The target is an ABM domain-containing protein from an unclassified Chloroflexota bacterium, and the binder is a 115-residue nanobody. No experiment stands behind the structures or outcomes here; all are computed.

Target sequence: MGENNMVVVQNRITAPASMAERIEHGFGQHSNLNEQPGFVSFKLLKATQAPGVAEDEVLYIASTEWESMEAYEAWRSGDAFARAHSGGQGPMRATLEIFEVKVTR

Starting nanobody: EVQLVESGGGLVQTGDSLRLSCAASGSILSGHVVAWFRQAPGKQRELVARVFRSGRPDYADFAKVRFTISRDTAKQTVYLQMSSLRPEDTAVYYCAVFDLSGSYWGQGTQVTVSS

Folding the sequences together gives this model.
């Protein structure tokens, strides 16, 4: 049983509208996230109404839910994920935000 | 501008102890996961030990008894105390810091354990 401090990690991605199918296909691929300890769910959200999004752009949020912050940290610092040699970066990397779940109904 | 510099590696004998140090620039050790990884010739890089943002340490099975990770955030230094070293511990040891979306890695320090 995980602790009562679930978190949601959201990766906000803005892209040209022409890339929508490619983005959705990429996130639809098998990721083995379901096998990670403390992983709860994944959703790819597409904005249907968002301020500041240009007419020819799309906004996605790749949203993961975890039983705890430590579960997310373990995934981020685990063997498979952390084999990269340096921090990822680039102008297309989305803004990442992390939220504690305070109320669930 | 983030730099991690490992030190303390070297050639030692089976059964020896060795302490690795990782000096970090800035305040990157505060509020992030810090870890040691190692990579032996012909093997993939593997986690040795980490300290979660909570301060709780976590170890790979092979390290649980023999190694201790610690962090001094005032000095921006992370340590790996290794004891009862074995030839299979021979590897390049890397310090790593994981922030929200990325990771930072040092250049590595070689540890060689002779029989």
């Amino acid at each position: 049983m995980g602790e009562n401090n679930m978190v949601v990690v959201q990766n906000r991605i803005t892209a040209p509208a022409s890339m929508a199918e490619r983005i959705e296909h990429g996130f639809g691929q098998h990721s083995n996230l379901n096998e990670q300890p403390g992983f709860v769910s994944f959703k790819l959200l597409k904005a249907t109404q968002a301020p500041g999004v240009a007419e020819d752009e799309v906004l996605y949020i790749a949203s993961t839910e975890w039983e705890s912050m430590e579960a997310y940290e373990a995934w981020r610092s685990g063997d498979a994920f952390a084999r990269a040699h340096s921090g990822g970066q680039g102008p297309m990397r989305a803004t990442l935000e992390i939220f504690e779940v305070k109320v669930t109904r | 501008e983030v730099q991690l510099v490992e030190s303390g590696g070297g050639l030692v004998q089976t059964g020896d102890s060795l302490r690795l140090s990782c000096a970090a620039s800035g305040s990157i050790l505060s509020g992030h996961v810090v870890a040691w990884f190692r990579q032996a010739p012909g093997k993939q890089r593997e986690l040795v030990a980490r300290v979660f943002r909570s301060g709780r340490p976590d170890y790979a099975d092979f390290a649980k008894v023999r190694f201790t990770i610690s962090r001094d955030t005032a000095k921006q230094t992370v340590y790996l105390q290794m004891s009862s070293l074995r030839p299979e511990d021979t590897a390049v040891y890397y310090c790593a810091v994981f922030d929200l979306s990325g990771s930072y890695w040092g250049q590595g320090t070689q540890v060689t354990v002779s029989s």

Numbering runs sequentially along each chain, without an antibody scheme. The nanobody sits mainly on one target helix. From CDR2, its Ser54 and Arg56 engage the target's Glu70, Arg53 pairs with Glu73, Phe52 covers both glutamates and Ala74, and Arg50 reaches Ala74 and Ser77. Val33 of CDR1 touches Glu73. From CDR3, Phe98 lies against the target's Arg76 and Ser77, the backbone hydrogen-bonds to Tyr72 and Arg76, and Leu100 reaches Ile98 on a strand.

## Trial 1: R50K + S101R

R50K + S101R is strongly disfavored by the calculation. The binder's Arg50 had hydrogen-bonded to the target's Ser77 and Ala74 backbone, and Ser101 had bonded through its backbone to Arg76. The variant cannot be placed reliably. Lysine lacks arginine's broad hydrogen-bonding group, and Arg101 may bring positive charge near the target's Arg76, so either could be responsible.

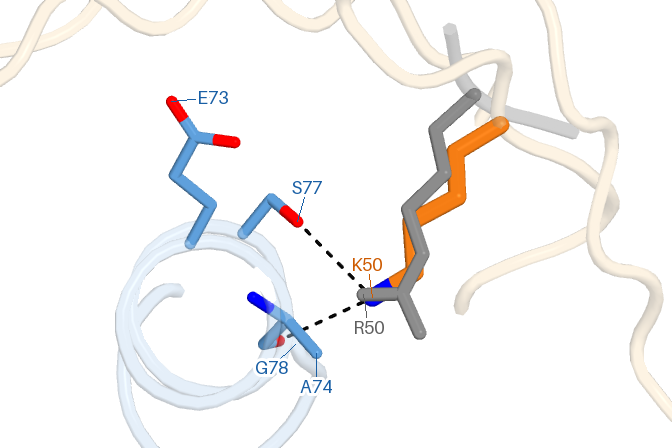
R50K beside the target's Glu73, Ala74 and Ser77, with the old side chain gray, the new one orange and target residues blue. Only one of the repeated predictions is pictured each time, with dashes for its possible hydrogen bonds; the discussion ignores those that don't recur across predictions.

## Trial 2: L100V + S103D

L100V + S103D is predicted to stabilize the complex and becomes the running best. Val100 touches both Leu96 and Ile98 on the target's strand, where leucine touched only Ile98. Asp103 forms a salt bridge with the target's Arg76, whereas serine had no lasting contact. The binder shifts, giving up backbone hydrogen bonds from position 100 to Tyr72 and from Ser101 to Arg76. Better hydrophobic fit and charge pairing are both plausible contributors.

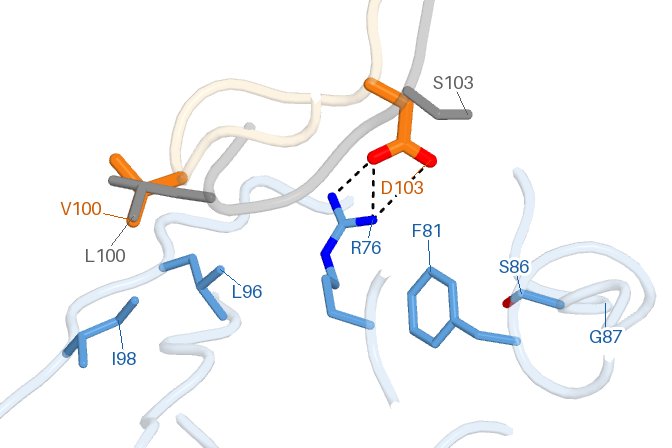
L100V + S103D with the target's Arg76, Leu96 and Ile98.

## Trial 3: D99S

With D99S, predicted stability is essentially unchanged, and Asp99 stays. The aspartate only grazed the target's Arg76, while serine hydrogen-bonds to it through the binder's backbone. Such a bond needs no particular side chain, which may explain the indifference.

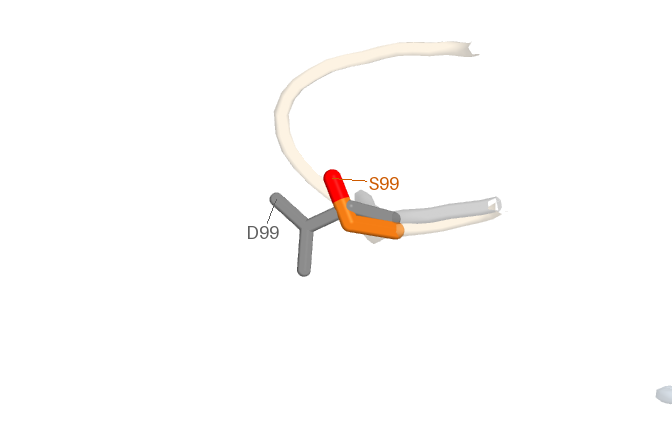
D99S, with no target residue near enough to draw.

## Trial 4: F52L

The calculation heavily disfavors F52L. The binder's Phe52 lay across Glu70, Glu73 and Ala74 on the target helix, and with leucine no dependable arrangement emerges. Leucine is hydrophobic too, so the patch probably needs the breadth of a flat ring, which can cover the alanine methyl and the glutamates' aliphatic stems together.

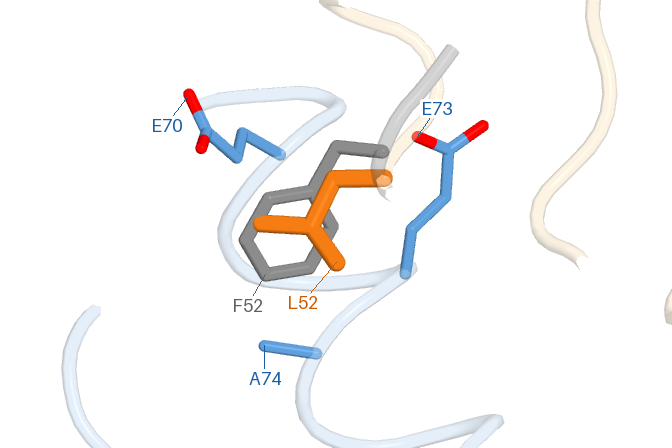
F52L against the target's Glu70, Glu73 and Ala74.

## Trial 5: L29I

L29I makes no appreciable difference to the prediction and is not kept. Neither leucine nor isoleucine at this CDR1 position holds a contact with the target, so the interface has little to respond to.

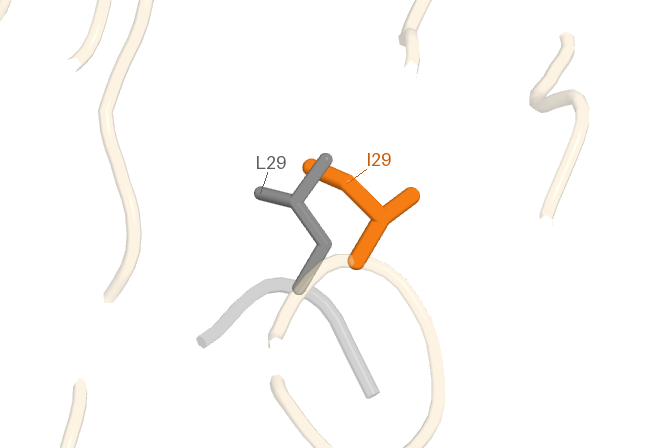
L29I, with no target residue within drawing distance.

## Trial 6: D103M

D103M is predicted to destabilize the complex severely. Methionine cannot make Asp103's salt bridge to the target's Arg76, and the binder's placement becomes uncertain. The lost charge pair probably matters but is an incomplete explanation, since the starting design docks with serine here.

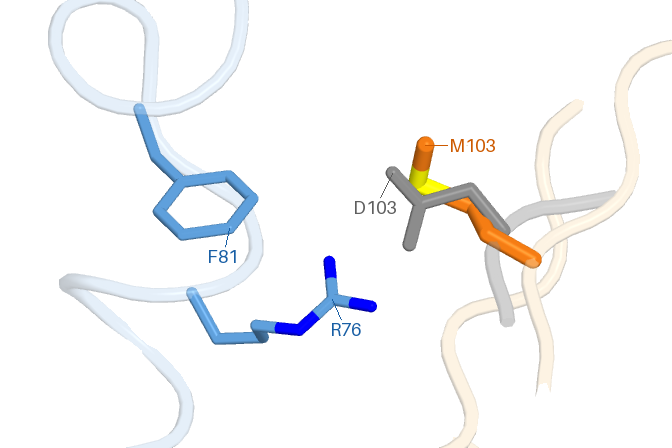
D103M laid onto the earlier design's pose, beside the target's Arg76 and Phe81.

## Trial 7: R50S + F98L

R50S + F98L is sharply disfavored by the calculation, and no trustworthy binding mode remains. Serine is probably too short to reach Arg50's partners on the target, Ala74 and Ser77, while leucine removes the ring that lay against Arg76 and Ser77. Both mutations affect the same end of the helix, and their effects cannot be separated.

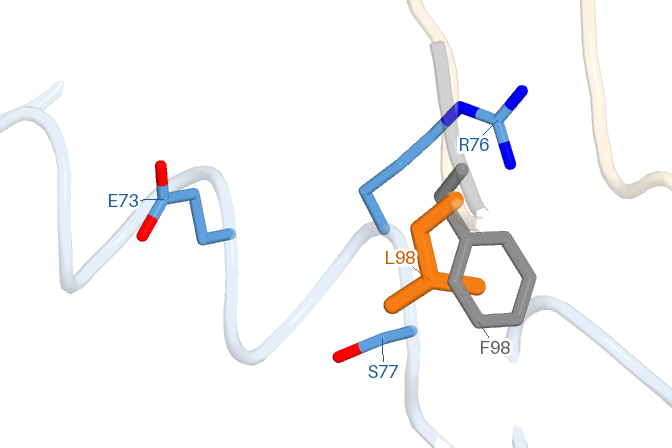
F98L laid onto the earlier design's pose, near the target's Glu73, Arg76 and Ser77.

## Trial 8: R53T

The calculation favors R53T, which joins the running best. The binder's Arg53 had touched the target's Met69 and formed a salt bridge with Glu73. Threonine gives up both, but keeps the backbone hydrogen bond to Glu73, still rests against it, and adds a hydroxyl hydrogen bond. A short polar side chain may hold this carboxylate at less cost than a flexible arginine that must be ordered and partly desolvated.

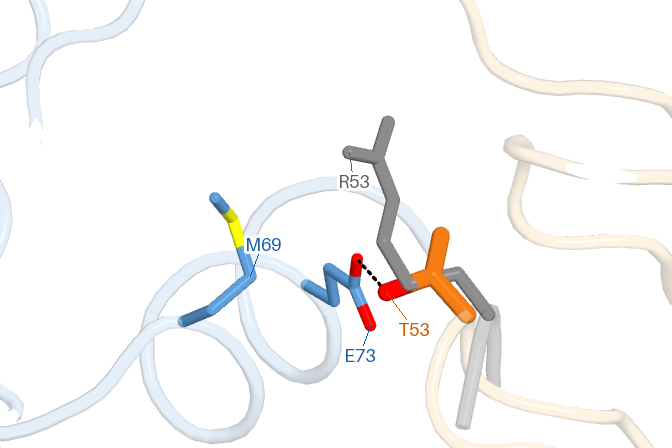
R53T beside the target's Met69 and Glu73.

## Trial 9: T53S

T53S is neutral in the calculation, so Thr53 remains. Serine preserves the backbone and side-chain hydrogen bonds to the target's Glu73 but loses threonine's packing against it. Elsewhere, the binder's Gln44 loses a hydrogen bond to the target's Arg83. The hydroxyl seems to matter more than the methyl.

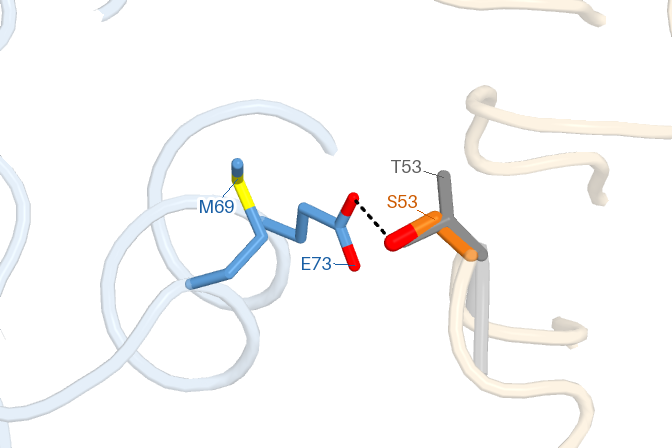
T53S near the target's Met69 and Glu73.

## Trial 10: F52G + T53I

For F52G + T53I, the prediction is a much less stable complex, with no reliable docking. Glycine strips away the ring covering the target's Glu70, Glu73 and Ala74, and isoleucine removes the hydroxyl bonded to Glu73. Given F52L, losing the ring could suffice, though neither mutation is isolated here.

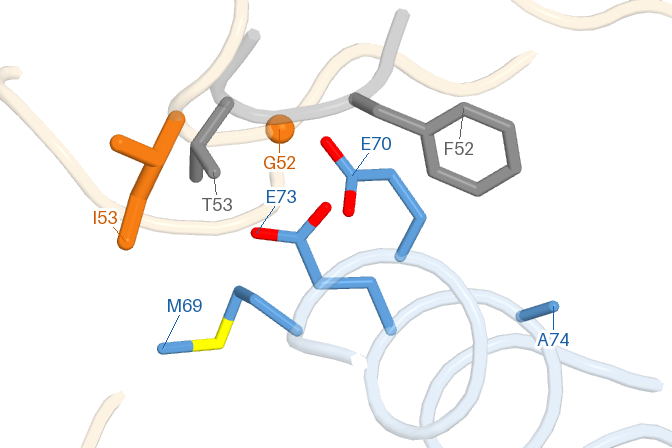
F52G + T53I facing the target's Met69, Glu70, Glu73 and Ala74.

## Trial 11: R50G

R50G is predicted to be highly destabilizing. Glycine offers nothing to replace the binder arginine's hydrogen bonds to the target's Ser77 and Ala74 backbone, and the model finds no convincing placement. This single mutation shows that Arg50 matters in its own right, probably because its long side chain can deliver hydrogen-bond donors to the helix.

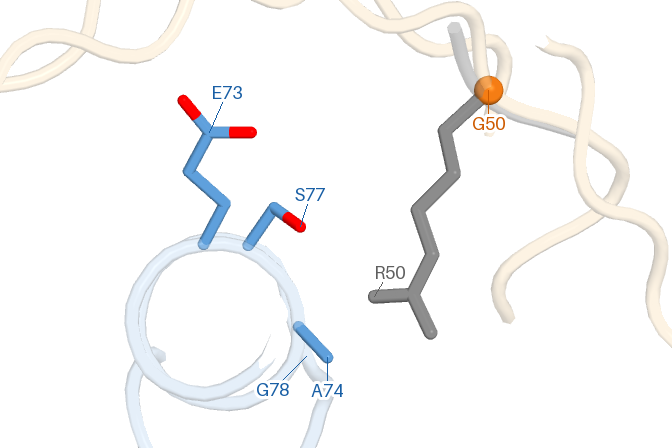
R50G laid onto the earlier design's pose, opposite the target's Glu73, Ala74 and Ser77.

## Trial 12: F52Y + D103Y

F52Y + D103Y is disfavored by the calculation. Tyr52 keeps phenylalanine's contacts with the target's Glu70, Glu73 and Ala74. Tyr103 trades the Arg76 salt bridge for a hydrogen bond to that residue's backbone and lies against Arg76, Phe81, Ala82 and His85. The binder's Phe37 and Trp105 also reach Ala82, and its Arg45 backbone bonds to Arg83. The wider interface may not repay the lost charge pair, although the new hydroxyl at position 52 could also carry a cost.

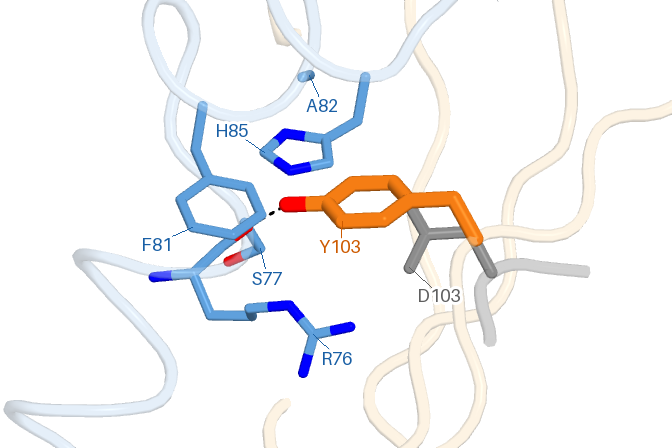
D103Y among the target's Arg76, Phe81, Ala82 and His85.

## Trial 13: V33L

V33L is predicted to stabilize the complex and is carried forward. Valine at this CDR1 position touched only the target's Glu73, while leucine extends to Ser77, a helical turn away. The backbone hydrogen bond from the binder's Gly102 to Arg76, seen in the starting design, also returns. The longer side chain probably fills spare room against the helix.

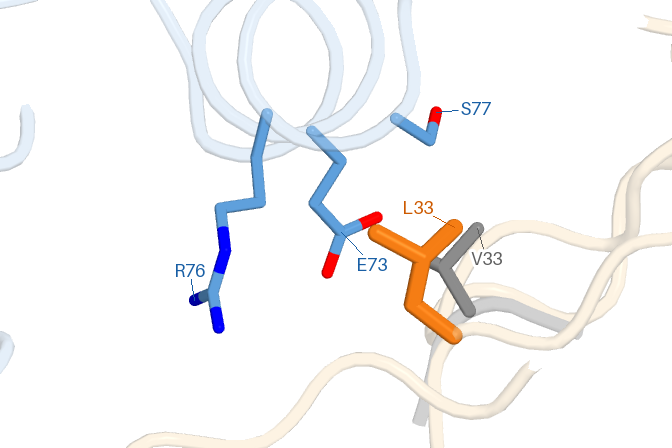
V33L alongside the target's Glu73, Arg76 and Ser77.

## Trial 14: F98S

The calculation disfavors F98S by a wide margin. Serine hydrogen-bonds to the target's Arg76, but the ring's contact with Arg76 and Ser77 is gone, as is the binder's Gly102 backbone bond to Arg76. A small polar group appears to be a poor substitute for a broad nonpolar surface here.

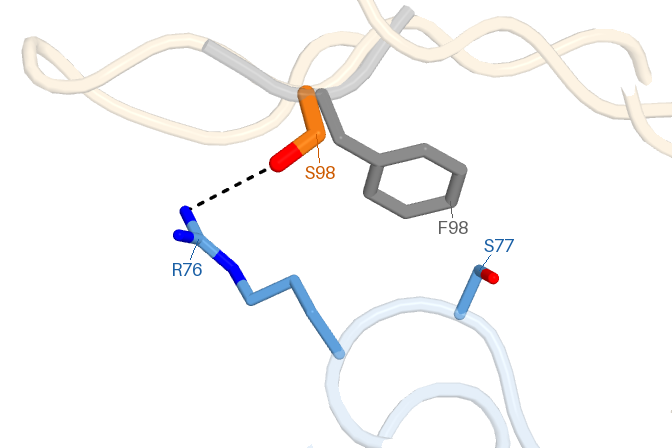
F98S next to the target's Arg76 and Ser77.

## Trial 15: T53L + D99T

Predicted stability falls with T53L + D99T. Leu53 retains only the backbone hydrogen bond to the target's Glu73. At position 99, aspartate by now has a backbone bond to Arg76, and threonine keeps it, but the binder's Gly102 loses its own. The missing hydroxyl at position 53 is a reasonable suspect, though D99T may contribute.

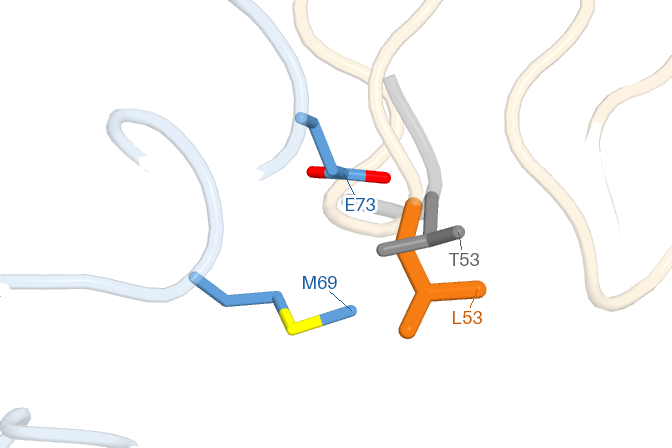
T53L near the target's Met69 and Glu73.

## Trial 16: F98M

F98M is predicted to destabilize the complex, though less than F98S. Methionine keeps the contact with the target's Ser77 but loses the one with Arg76. The order of phenylalanine, methionine and serine suggests that nonpolar bulk helps and that a ring best spans both target residues.

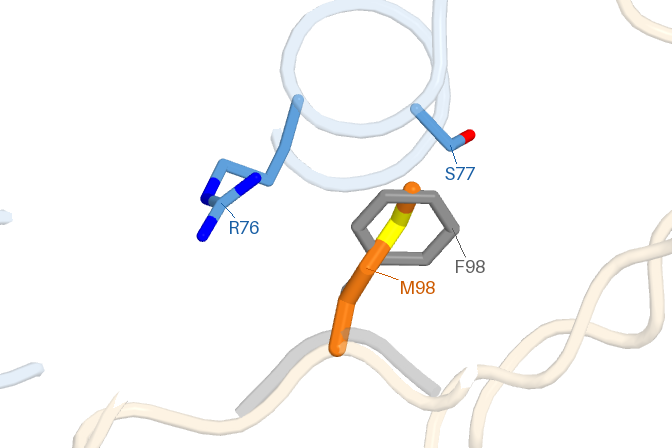
F98M beside the target's Arg76 and Ser77.

## Trial 17: S54N

S54N leaves the calculated outcome about where it was, and Ser54 stays. In the running best, this CDR2 serine only brushes the target's Glu70, whereas asparagine hydrogen-bonds to it. The new bond may gain little over those both groups could make with water.

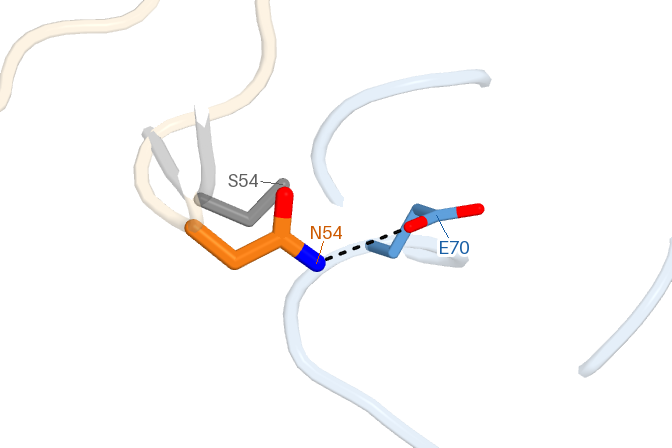
S54N with the target's Glu70.

## Trial 18: F52I

F52I is strongly disfavored by the calculation. Isoleucine still touches the target's Glu70 and Glu73 but misses Ala74, and the binder's Gly102 loses its backbone bond to Arg76. As with leucine, a branched aliphatic side chain seems unable to stand in for the ring.

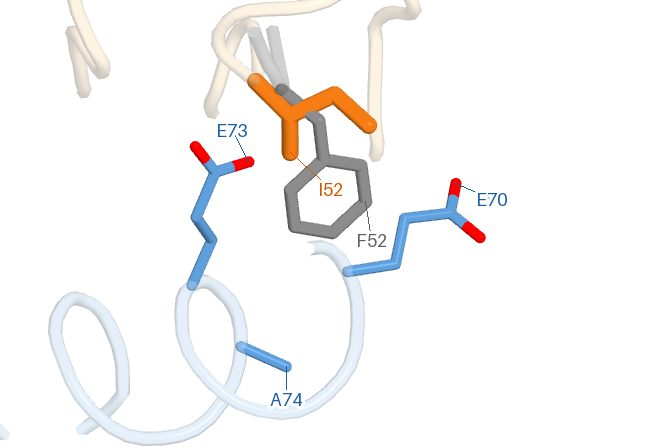
F52I against the target's Glu70, Glu73 and Ala74.

## The final design

The overall best comes from trial 13 and carries V33L + R53T + L100V + S103D. It is strongly favored over the start by the calculation, and its interface is modelled with confidence.

Final nanobody: EVQLVESGGGLVQTGDSLRLSCAASGSILSGHLVAWFRQAPGKQRELVARVFTSGRPDYADFAKVRFTISRDTAKQTVYLQMSSLRPEDTAVYYCAVFDVSGDYWGQGTQVTVSS

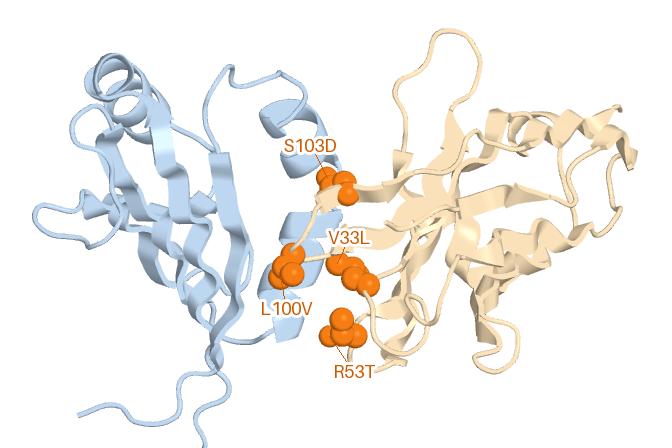
The final complex, with the target pale blue, the binder pale orange and side chains that differ from the start as orange spheres.

## What the target wants

The predictions favor a binder that covers the target helix from Glu70 to Ser77. The binder's Arg50, Phe52 and Phe98 carry this interface: a long hydrogen-bond donor for Ala74 and Ser77, a ring over Glu70, Glu73 and Ala74, and another ring against Arg76 and Ser77.

Around them, the predictions favor leucine at position 33 and a short hydroxyl side chain, threonine or serine, at position 53 facing Glu73. Val100 against the target's Leu96 and Ile98 and Asp103 paired with Arg76 are favored together, their separate shares unknown. The binder's Arg56 keeps its salt bridge to Glu70 but was never varied, while positions 29, 54 and 99 tolerate the conservative or small polar swaps tried singly.

The changes to avoid, by these predictions, are removing Arg50, replacing either ring with a nonaromatic side chain, and putting methionine in place of Asp103. An extra hydrogen bond or a wider footprint does not by itself improve predicted binding.